# Binder replacements against a Geotalea J domain-containing protein

Target, J domain-containing protein from Geotalea: MNESYEILGLNSGADRSEVKRAYQRLRDLYSQDSLAIYSLVNESERKGRLEQIESAYQGILTFLRQRKDKEENDFAEDSPSASMPDPEVATGAYLRWAREQAGLSIRQLADRTKISSGKLEDIESERIDHLPPPVYLRGFVFEFARSLGLANAFQLSELYLRRVSADPRD

Starting binder: SMGLSEEQKARIRKRARKDVRQMIAYKGPDNVTEEEIRRLVEWEIDWFIEQEGIEISEEEKEQRIAITVEILMEVLKELQ

Here is the predicted structure of the unmutated complex.
Amino acid sequence: MNESYEILGLNSGADRSEVKRAYQRLRDLYSQDSLAIYSLVNESERKGRLEQIESAYQGILTFLRQRKDKEENDFAEDSPSASMPDPEVATGAYLRWAREQAGLSIRQLADRTKISSGKLEDIESERIDHLPPPVYLRGFVFEFARSLGLANAFQLSELYLRRVSADPRD
Amino acid sequence: SMGLSEEQKARIRKRARKDVRQMIAYKGPDNVTEEEIRRLVEWEIDWFIEQEGIEISEEEKEQRIAITVEILMEVLKELQ
């Protein structure tokens, strides 16, 4: 069991939400279509890693179900912020919200990221006809999120591309 | 050795055709430079390494970056 947590990069005390987020992060990382994965990981290694990640996640889910069956029902589900946009639905609006929570203007973010204010505004507003092509957009969204200190910057960049791409399976 | 397999190179080339077409369409062929391509490749590789904590020597990392950049530059020539 501790090996399953190690495979997901977690301490064995990680809660159910942390386990799910770690699983999704690693699944997305190893499922990507990118120069990085092709340069760093051969197909056999990639497939093997994805199988490890899936097996670890399922093992932890089974362990947590068994623990819940033995405990009183004192789990509380994490509540999302009521004012926070759902990044799965409105990724650009989420990025705007996160920038505003950090107290940063578009101009200040442009200075940090070296991305023009216009491009950052287009990203926040999801103006598809103004967005740069995916090869540049991925980096811009990543830098946007990372400069705000968001731990999920990679996931946000991949999510953004899937939502605004003409071919999300690409 | 420290090289990329032929399978990896083929996947890089397939992806490179897509990326380079986008670069050309966005900036124009004369404005797509090796320096920019290297920066994009370095960014992707460094980021992935950092996310997964991959142990890789600086020599091996540089070799993989160089091969990947070479493939993108070859594709840039082909698409012009």
């Amino acid at each position: 069991m501790n090996e399953s947590y190690e495979i997901l990069g977690l301490n064995s005390g990680a809660d159910r939400s942390e386990v799910k987020r770690a699983y999704q992060r690693l699944r997305d990382l190893y499922s990507q279509d990118s120069l990085a994965i092709y340069s760093l990981v051969n197909e056999s290694e990639r497939k093997g890693r994805l199988e490890q990640i899936e097996s670890a996640y399922q093992g932890i889910l089974t362990f947590l179900r068994q623990r819940k069956d033995k405990e009183e029902n004192d789990f509380a589900e994490d509540s999302p912020s009521a004012s926070m946009p759902d990044p799965e639905v409105a990724t650009g609006a989420y990025l705007r919200w996160a920038r505003e929570q950090a107290g940063l203007s578009i101009r200040q973010l442009a200075d940090r990221t070296k991305i023009s204010s216009g491009k950052l505004e287009d990203i926040e507003s999801e103006r598809i006809d103004h967005l740069p092509p995916p090869v540049y957009l991925r980096g811009f969204v990543f830098e946007f999120a990372r400069s705000l200190g968001l731990a999920n910057a990679f996931q946000l960049s991949e999510l953004y591309l899937r939502r605004v791409s003409a071919d999300p399976r690409d | 050795s420290m090289g990329l397999s032929e399978e990896q190179k083929a996947r890089i080339r397939k992806r490179a055709r897509k990326d380079v077409r986008q670069m050309i369409a966005y900036k124009g062929p004369d404005n797509v430079t090796e320096e920019e391509i290297r920066r994009l490749v370095e960014w992707e590789i460094d980021w992935f390494i950092e996310q997964e904590g991959i142990e890789i020597s600086e020599e091996e990392k540089e070799q993989r970056i160089a091969i990947t950049v070479e493939i993108l530059m070859e594709v840039l020539k082909e698409l012009q």

All structures and binding outcomes here are computer predictions, not measurements.

## The binder's helical face

Is a variant with Gln22 to Ile, Trp47 to Arg and Arg64 to Gln worth synthesizing for tighter binding?

Result: No, it is predicted to bind worse, so the starting binder remains the template. Ile22 trades the target's Pro133, Pro134 and Val135 for Phe140. Arg47 leaves the target's Phe142 and Phe154 for a salt bridge with Asp122, and Gln64 lacks the arginine's hydrogen bonds to the target's Ser39 and Leu40 backbone. The whole binder shifts, and no single replacement can be blamed.

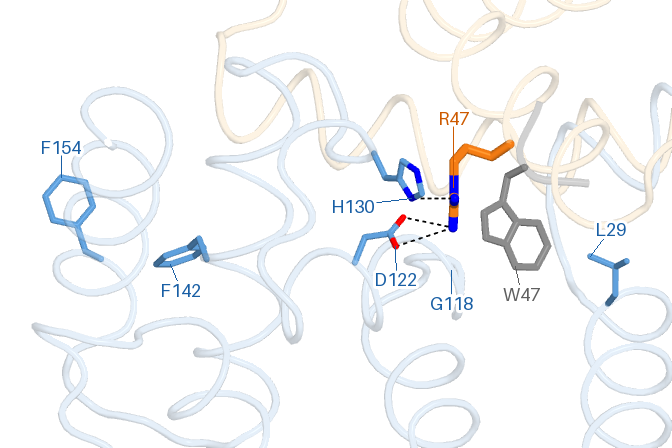
Trp47 to Arg near the target's Asp122, Phe142 and Phe154, with the old side chain gray, the new one orange and target residues blue. Only one of the repeated predictions is pictured each time, with dashes for its possible hydrogen bonds; the text goes by what most predictions agree on, which may be fewer bonds.

If Arg11 to Lys were made in helix 1, would binding suffer?

Result: No, predicted binding holds steady, and the template stays. Like arginine, lysine rests on the target's Tyr38 and pairs with Glu43, though it sits near the like-charged Arg46. Either positive side chain seems to serve.

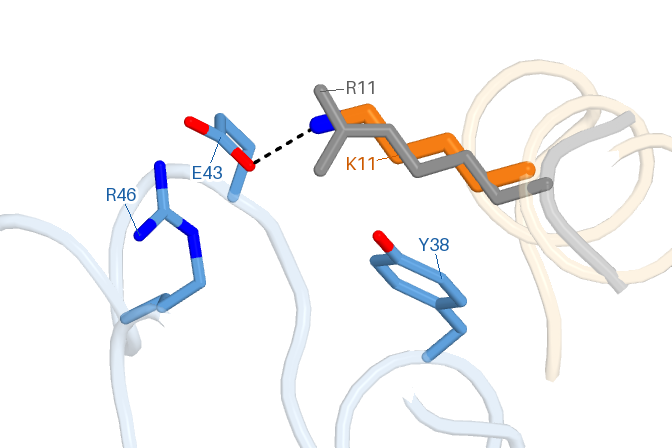
Arg11 to Lys beside the target's Tyr38, Glu43 and Arg46.

## Around the target's Leu29

Quick check on Gln51 to Leu with Glu55 to Pro: gain, loss or wash?

Result: A predicted gain, and this variant becomes the template. In helix 2, Gln51 touches the target's Leu29 and makes a backbone hydrogen bond to Arg25. Leu51 instead lies against the target's Phe142, a natural partner for a nonpolar side chain. Loop position 55 has no lasting target contact either way, but proline may stiffen the loop, so the credit stays with the pair.

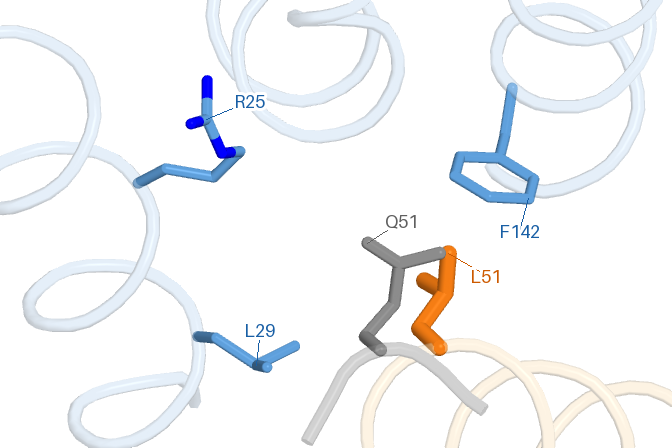
Gln51 to Leu with the target's Arg25, Leu29 and Phe142.

Does combining Leu4 to His, Lys27 to Gln and Phe48 to Tyr strengthen binding?

Result: No, predicted binding gets far weaker. His4 and Gln27 add hydrogen bonds to the target's Ser39 and Tyr136, respectively. Tyr48 keeps the target's Leu29, Ala36, Ile37 and Leu40 but loses Tyr30 and Val41. Its hydroxyl may be unwelcome in this greasy patch, although that replacement is not tested alone.

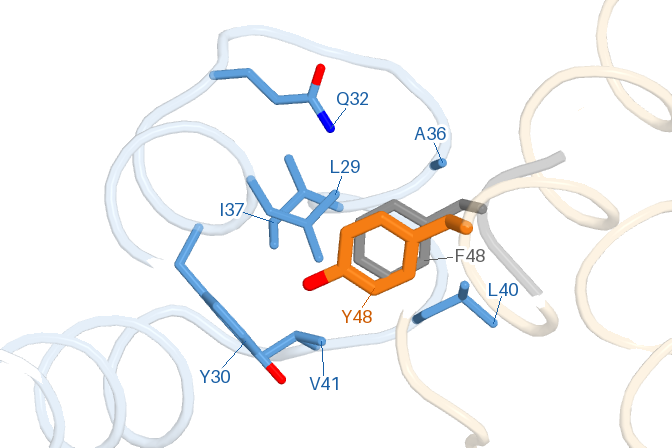
Phe48 to Tyr among the target's Leu29, Tyr30, Ala36, Ile37, Leu40 and Val41.

## Helix 1 against the target's Asp33 and Val135

Is Arg15 to Ile with Gln22 to Gly and Glu44 to Lys worth making for tighter binding?

Result: No, it is expected to bind far worse. Ile15 still touches the target's Asp33, Leu35 and Tyr38, but cannot form arginine's salt bridge and hydrogen bond with Asp33. Gly22 loses the hydrogen bond to the target's Val135 backbone, and Lys44 loses those to the Leu35 and Ala36 backbone. Three polar anchors disappear together.

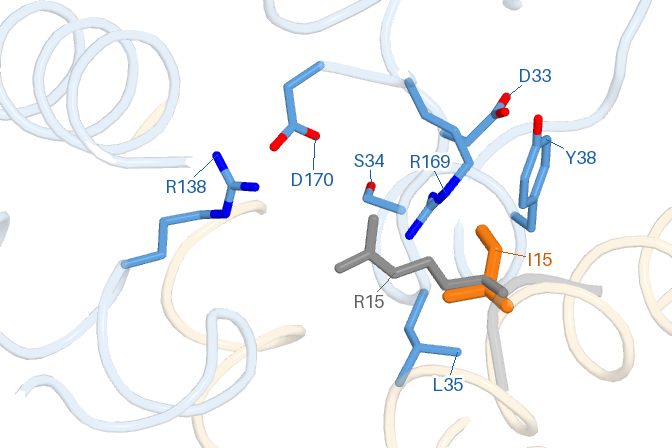
Arg15 to Ile beside the target's Asp33, Ser34, Leu35 and Tyr38.

Would binding suffer with Arg15 to His and the binder's Leu40 to Trp?

Result: Yes, modelled binding suffers greatly. The shorter His15 touches the target's Asp33 and Tyr38 without polar bonds. Trp40 gives up leucine's contact with the target's Tyr136 and only grazes Leu35. The binder shifts, perhaps through lost anchoring or added bulk.

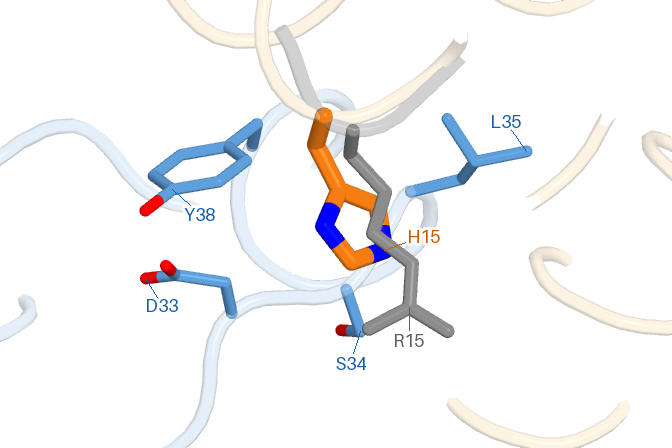
Arg15 to His near the target's Asp33 and Tyr38, with the old binder laid onto the new pose.

Lys18 to Arg with Gln22 to Val: gain, loss or wash?

Result: A large predicted loss. Position 18 only brushes the target's Asp33 with either residue. Val22 keeps the target's Pro133 but loses Pro134 and Val135, including the backbone hydrogen bond. Valine is short and has no polar group, making it the likelier cause.

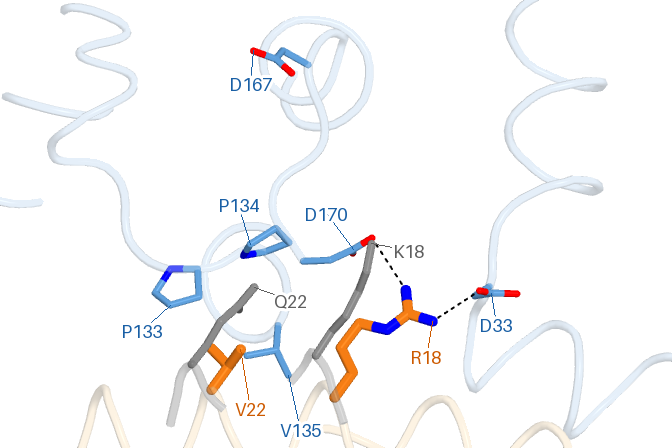
Gln22 to Val and Lys18 to Arg near the target's Asp33, Pro133, Pro134 and Val135.

## Helices 2 and 3

Does Trp43 to Leu strengthen binding?

Result: No, predicted binding stays about the same, and the template is unchanged. Tryptophan covers the target's Gly139, Phe142 and Glu143, while leucine keeps only Phe142. A smaller nonpolar contact appears sufficient on this template.

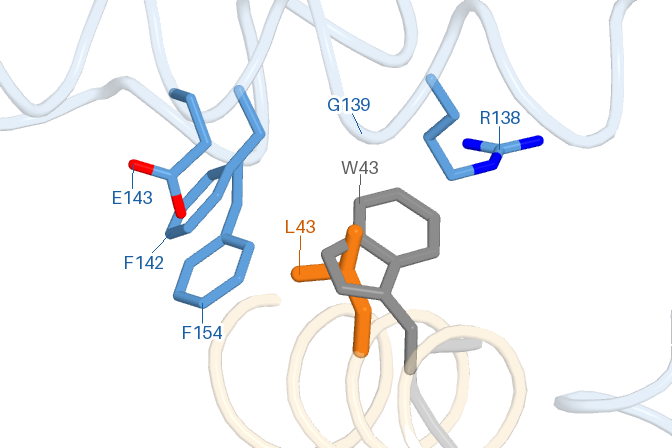
Trp43 to Leu beside the target's Gly139, Phe142 and Glu143.

Is the Arg64 to Glu variant worth synthesizing for tighter binding?

Result: No, it is predicted to bind far worse. From helix 3, Arg64 donates a hydrogen bond to the target's Ser39 backbone. Glutamate cannot donate to a backbone carbonyl and hardly reaches the serine. Packing is also lost at the binder's Gln8, Gln22 and Ile45, suggesting that this arginine helps seat the whole binder.

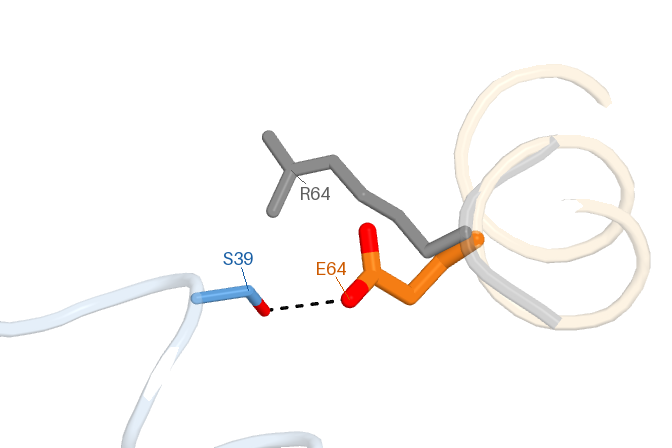
Arg64 to Glu near the target's Ser39, with the old binder laid onto the new pose.

If Glu44 to Arg were made, would binding suffer?

Result: No, predicted binding improves, and this variant becomes the template. Glu44 hydrogen-bonds to the target's Leu35 and Ala36 backbone. Arg44 instead bonds to the target's Val135 backbone, despite the like-charged Arg138 nearby. The earlier Lys44 made no such bond, so arginine's reach and multiple donors probably matter more than charge alone.

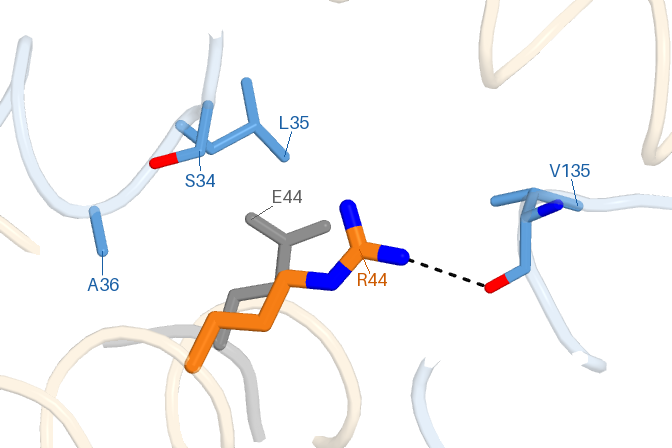
Glu44 to Arg with the target's Leu35, Ala36 and Val135.

Quick check on Trp43 to Leu, Arg44 to Glu and Ile56 to Val: gain, loss or wash?

Result: A large predicted loss. Position 44 swaps its bond to the target's Val135 for the old ones to Leu35 and Ala36, presumably undoing the gain. Leu43 touches the target's Phe142 but lacks tryptophan's hydrogen bond to Glu143, and in the loop Val56 loses a faint contact with the target's Leu40. Leu43 was harmless alongside Glu44 before, so Val56 may contribute.

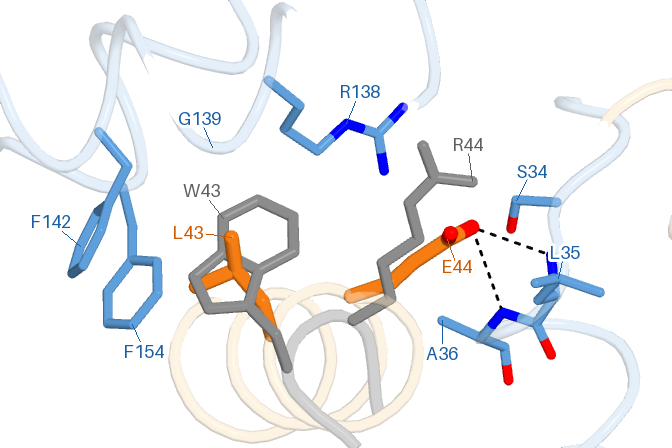
Arg44 to Glu and Trp43 to Leu near the target's Leu35, Ala36, Gly139 and Phe142.

## The target's Tyr136, Tyr38 and neighboring surfaces

Does Gln22 to Asn with Glu36 to Phe and Glu50 to Gln strengthen binding?

Result: No, predicted binding is far weaker, and the complex cannot be placed reliably. In the template, Gln22 bonds to the target's Val135 and Asp170, Glu36 to Tyr136, and Glu50 pairs with Arg146. The replacements shorten the first side chain and remove the charge from the other two, but their new contacts are unknown.

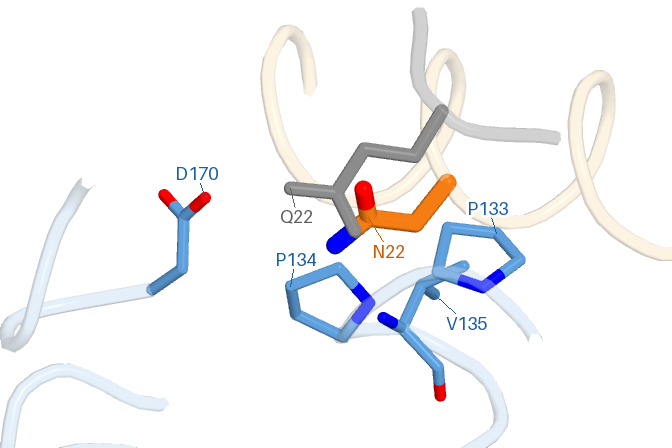
Gln22 to Asn near the target's Pro133, Pro134, Val135 and Asp170, with the variant laid onto the template's pose.

Is Arg15 to Glu with Met23 to Phe worth making for tighter binding?

Result: No, it is expected to bind far worse, with no dependable binding arrangement. Glutamate would put a negative charge where Arg15 pairs with the target's Asp33. Phenylalanine might also crowd the target's Val135 and Tyr136, where the flexible Met23 fits. Both explanations are inferred from the template.

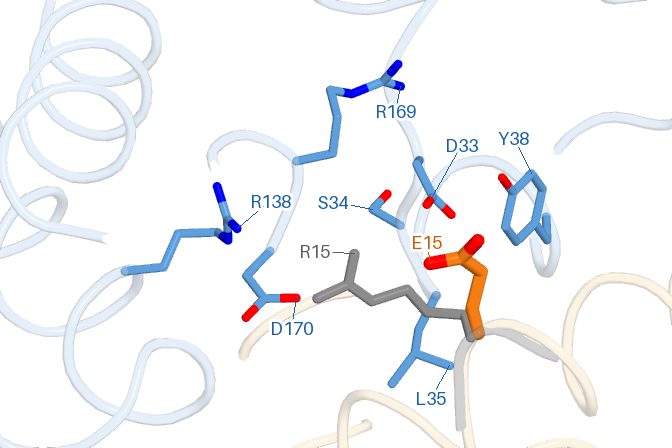
Arg15 to Glu near the target's Asp33, Leu35 and Tyr38, with the variant laid onto the template's pose.

Would Gln22 to Leu with Tyr26 to Val hurt binding?

Result: Yes, predicted binding suffers badly, and the binder's placement is uncertain. Leucine cannot make glutamine's side-chain hydrogen bonds, and valine is probably too small to cover the target's Pro132, Pro133 and Tyr136 as the tyrosine ring does.

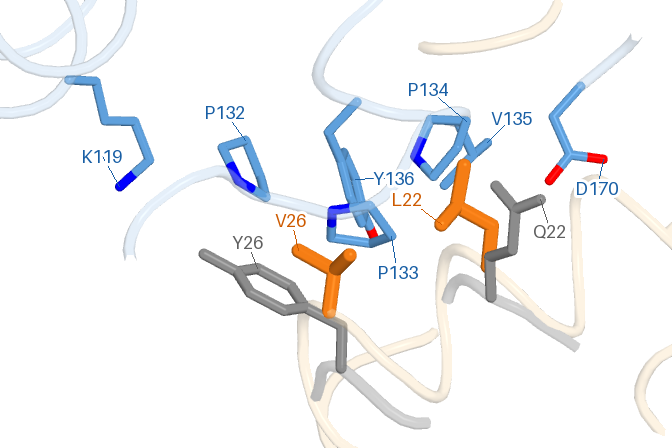
Gln22 to Leu and Tyr26 to Val near the target's Pro132, Pro133, Val135 and Tyr136, with the variant laid onto the template's pose.

Arg11 to Lys, Trp47 to Gly and Phe48 to Leu: gain, loss or wash?

Result: A predicted gain, and this variant becomes the template. Lys11, neutral alone earlier, keeps the salt bridge to the target's Glu43. Gly47 gives up the target's Phe142, while Leu48 holds Leu29, Ala36, Ile37 and Leu40, drops Tyr30, Gln32 and Val41, and adds Phe154. The binder's Trp43 also reaches that phenylalanine, and Leu51 meets the target's Gln155. Removing bulk may let helix 2 settle differently, though neither Gly47 nor Leu48 is tested alone. The gain comes even though Arg15 loses its salt bridge to the target's Asp33.

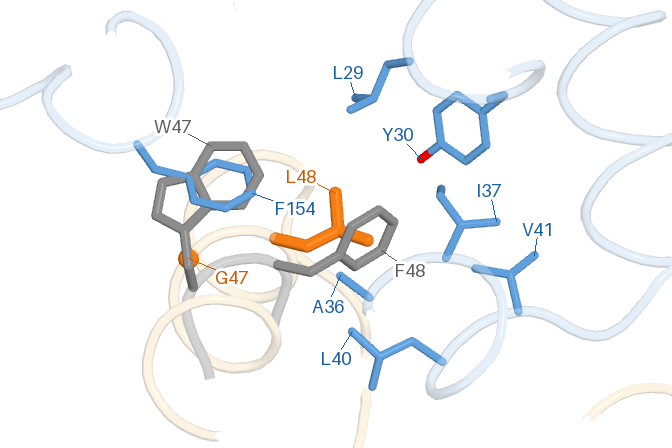
Phe48 to Leu and Trp47 to Gly near the target's Leu29, Ala36, Ile37, Leu40 and Phe154.

## What this target wants from a binder

The best design carries Arg11 to Lys, Glu44 to Arg, Trp47 to Gly, Phe48 to Leu, Gln51 to Leu and Glu55 to Pro. It is predicted to bind far better than the start, with a confidently modelled interface.

Final binder: SMGLSEEQKAKIRKRARKDVRQMIAYKGPDNVTEEEIRRLVEWRIDGLIELEGIPISEEEKEQRIAITVEILMEVLKELQ

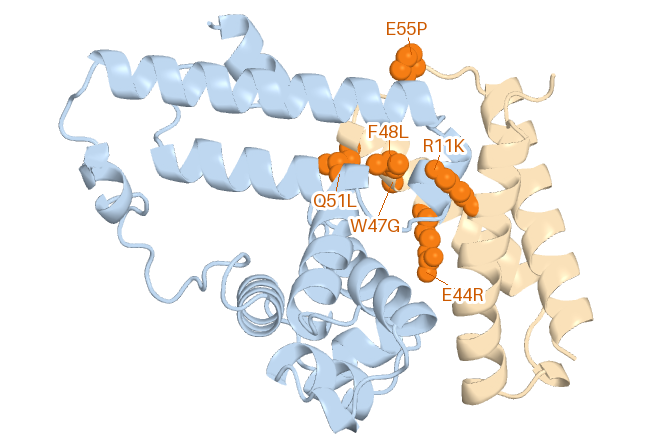
The final complex, with the target pale blue, the binder pale orange and side chains that differ from the start as orange spheres.

The predictions favor long hydrogen-bond donors that reach the target's backbone: Arg64 to Ser39 and Leu40, Arg15 to Asp33, and both Gln22 and Arg44 to Val135. Single replacements support the arginines at 44 and 64. Every variant altering binder position 15 or 22 fares worse, though always with other replacements present.

They also favor nonpolar packing from helix 2, with Leu48 in the target's Leu29, Ala36, Ile37 and Leu40 patch, and Trp43 and Leu51 around its Phe154. A large ring at binder position 47 is unnecessary, at least alongside Leu48. Position 11 accepts either lysine or arginine opposite the target's Glu43. The binder's Met23, Tyr26 and Glu36 surround the target's Tyr136 and look worth keeping.

The predictions argue most directly against a negative charge at binder position 64. Less certainly, they discourage shorter or acidic residues at 15, shorter or nonpolar ones at 22, and a hydroxyl at 48.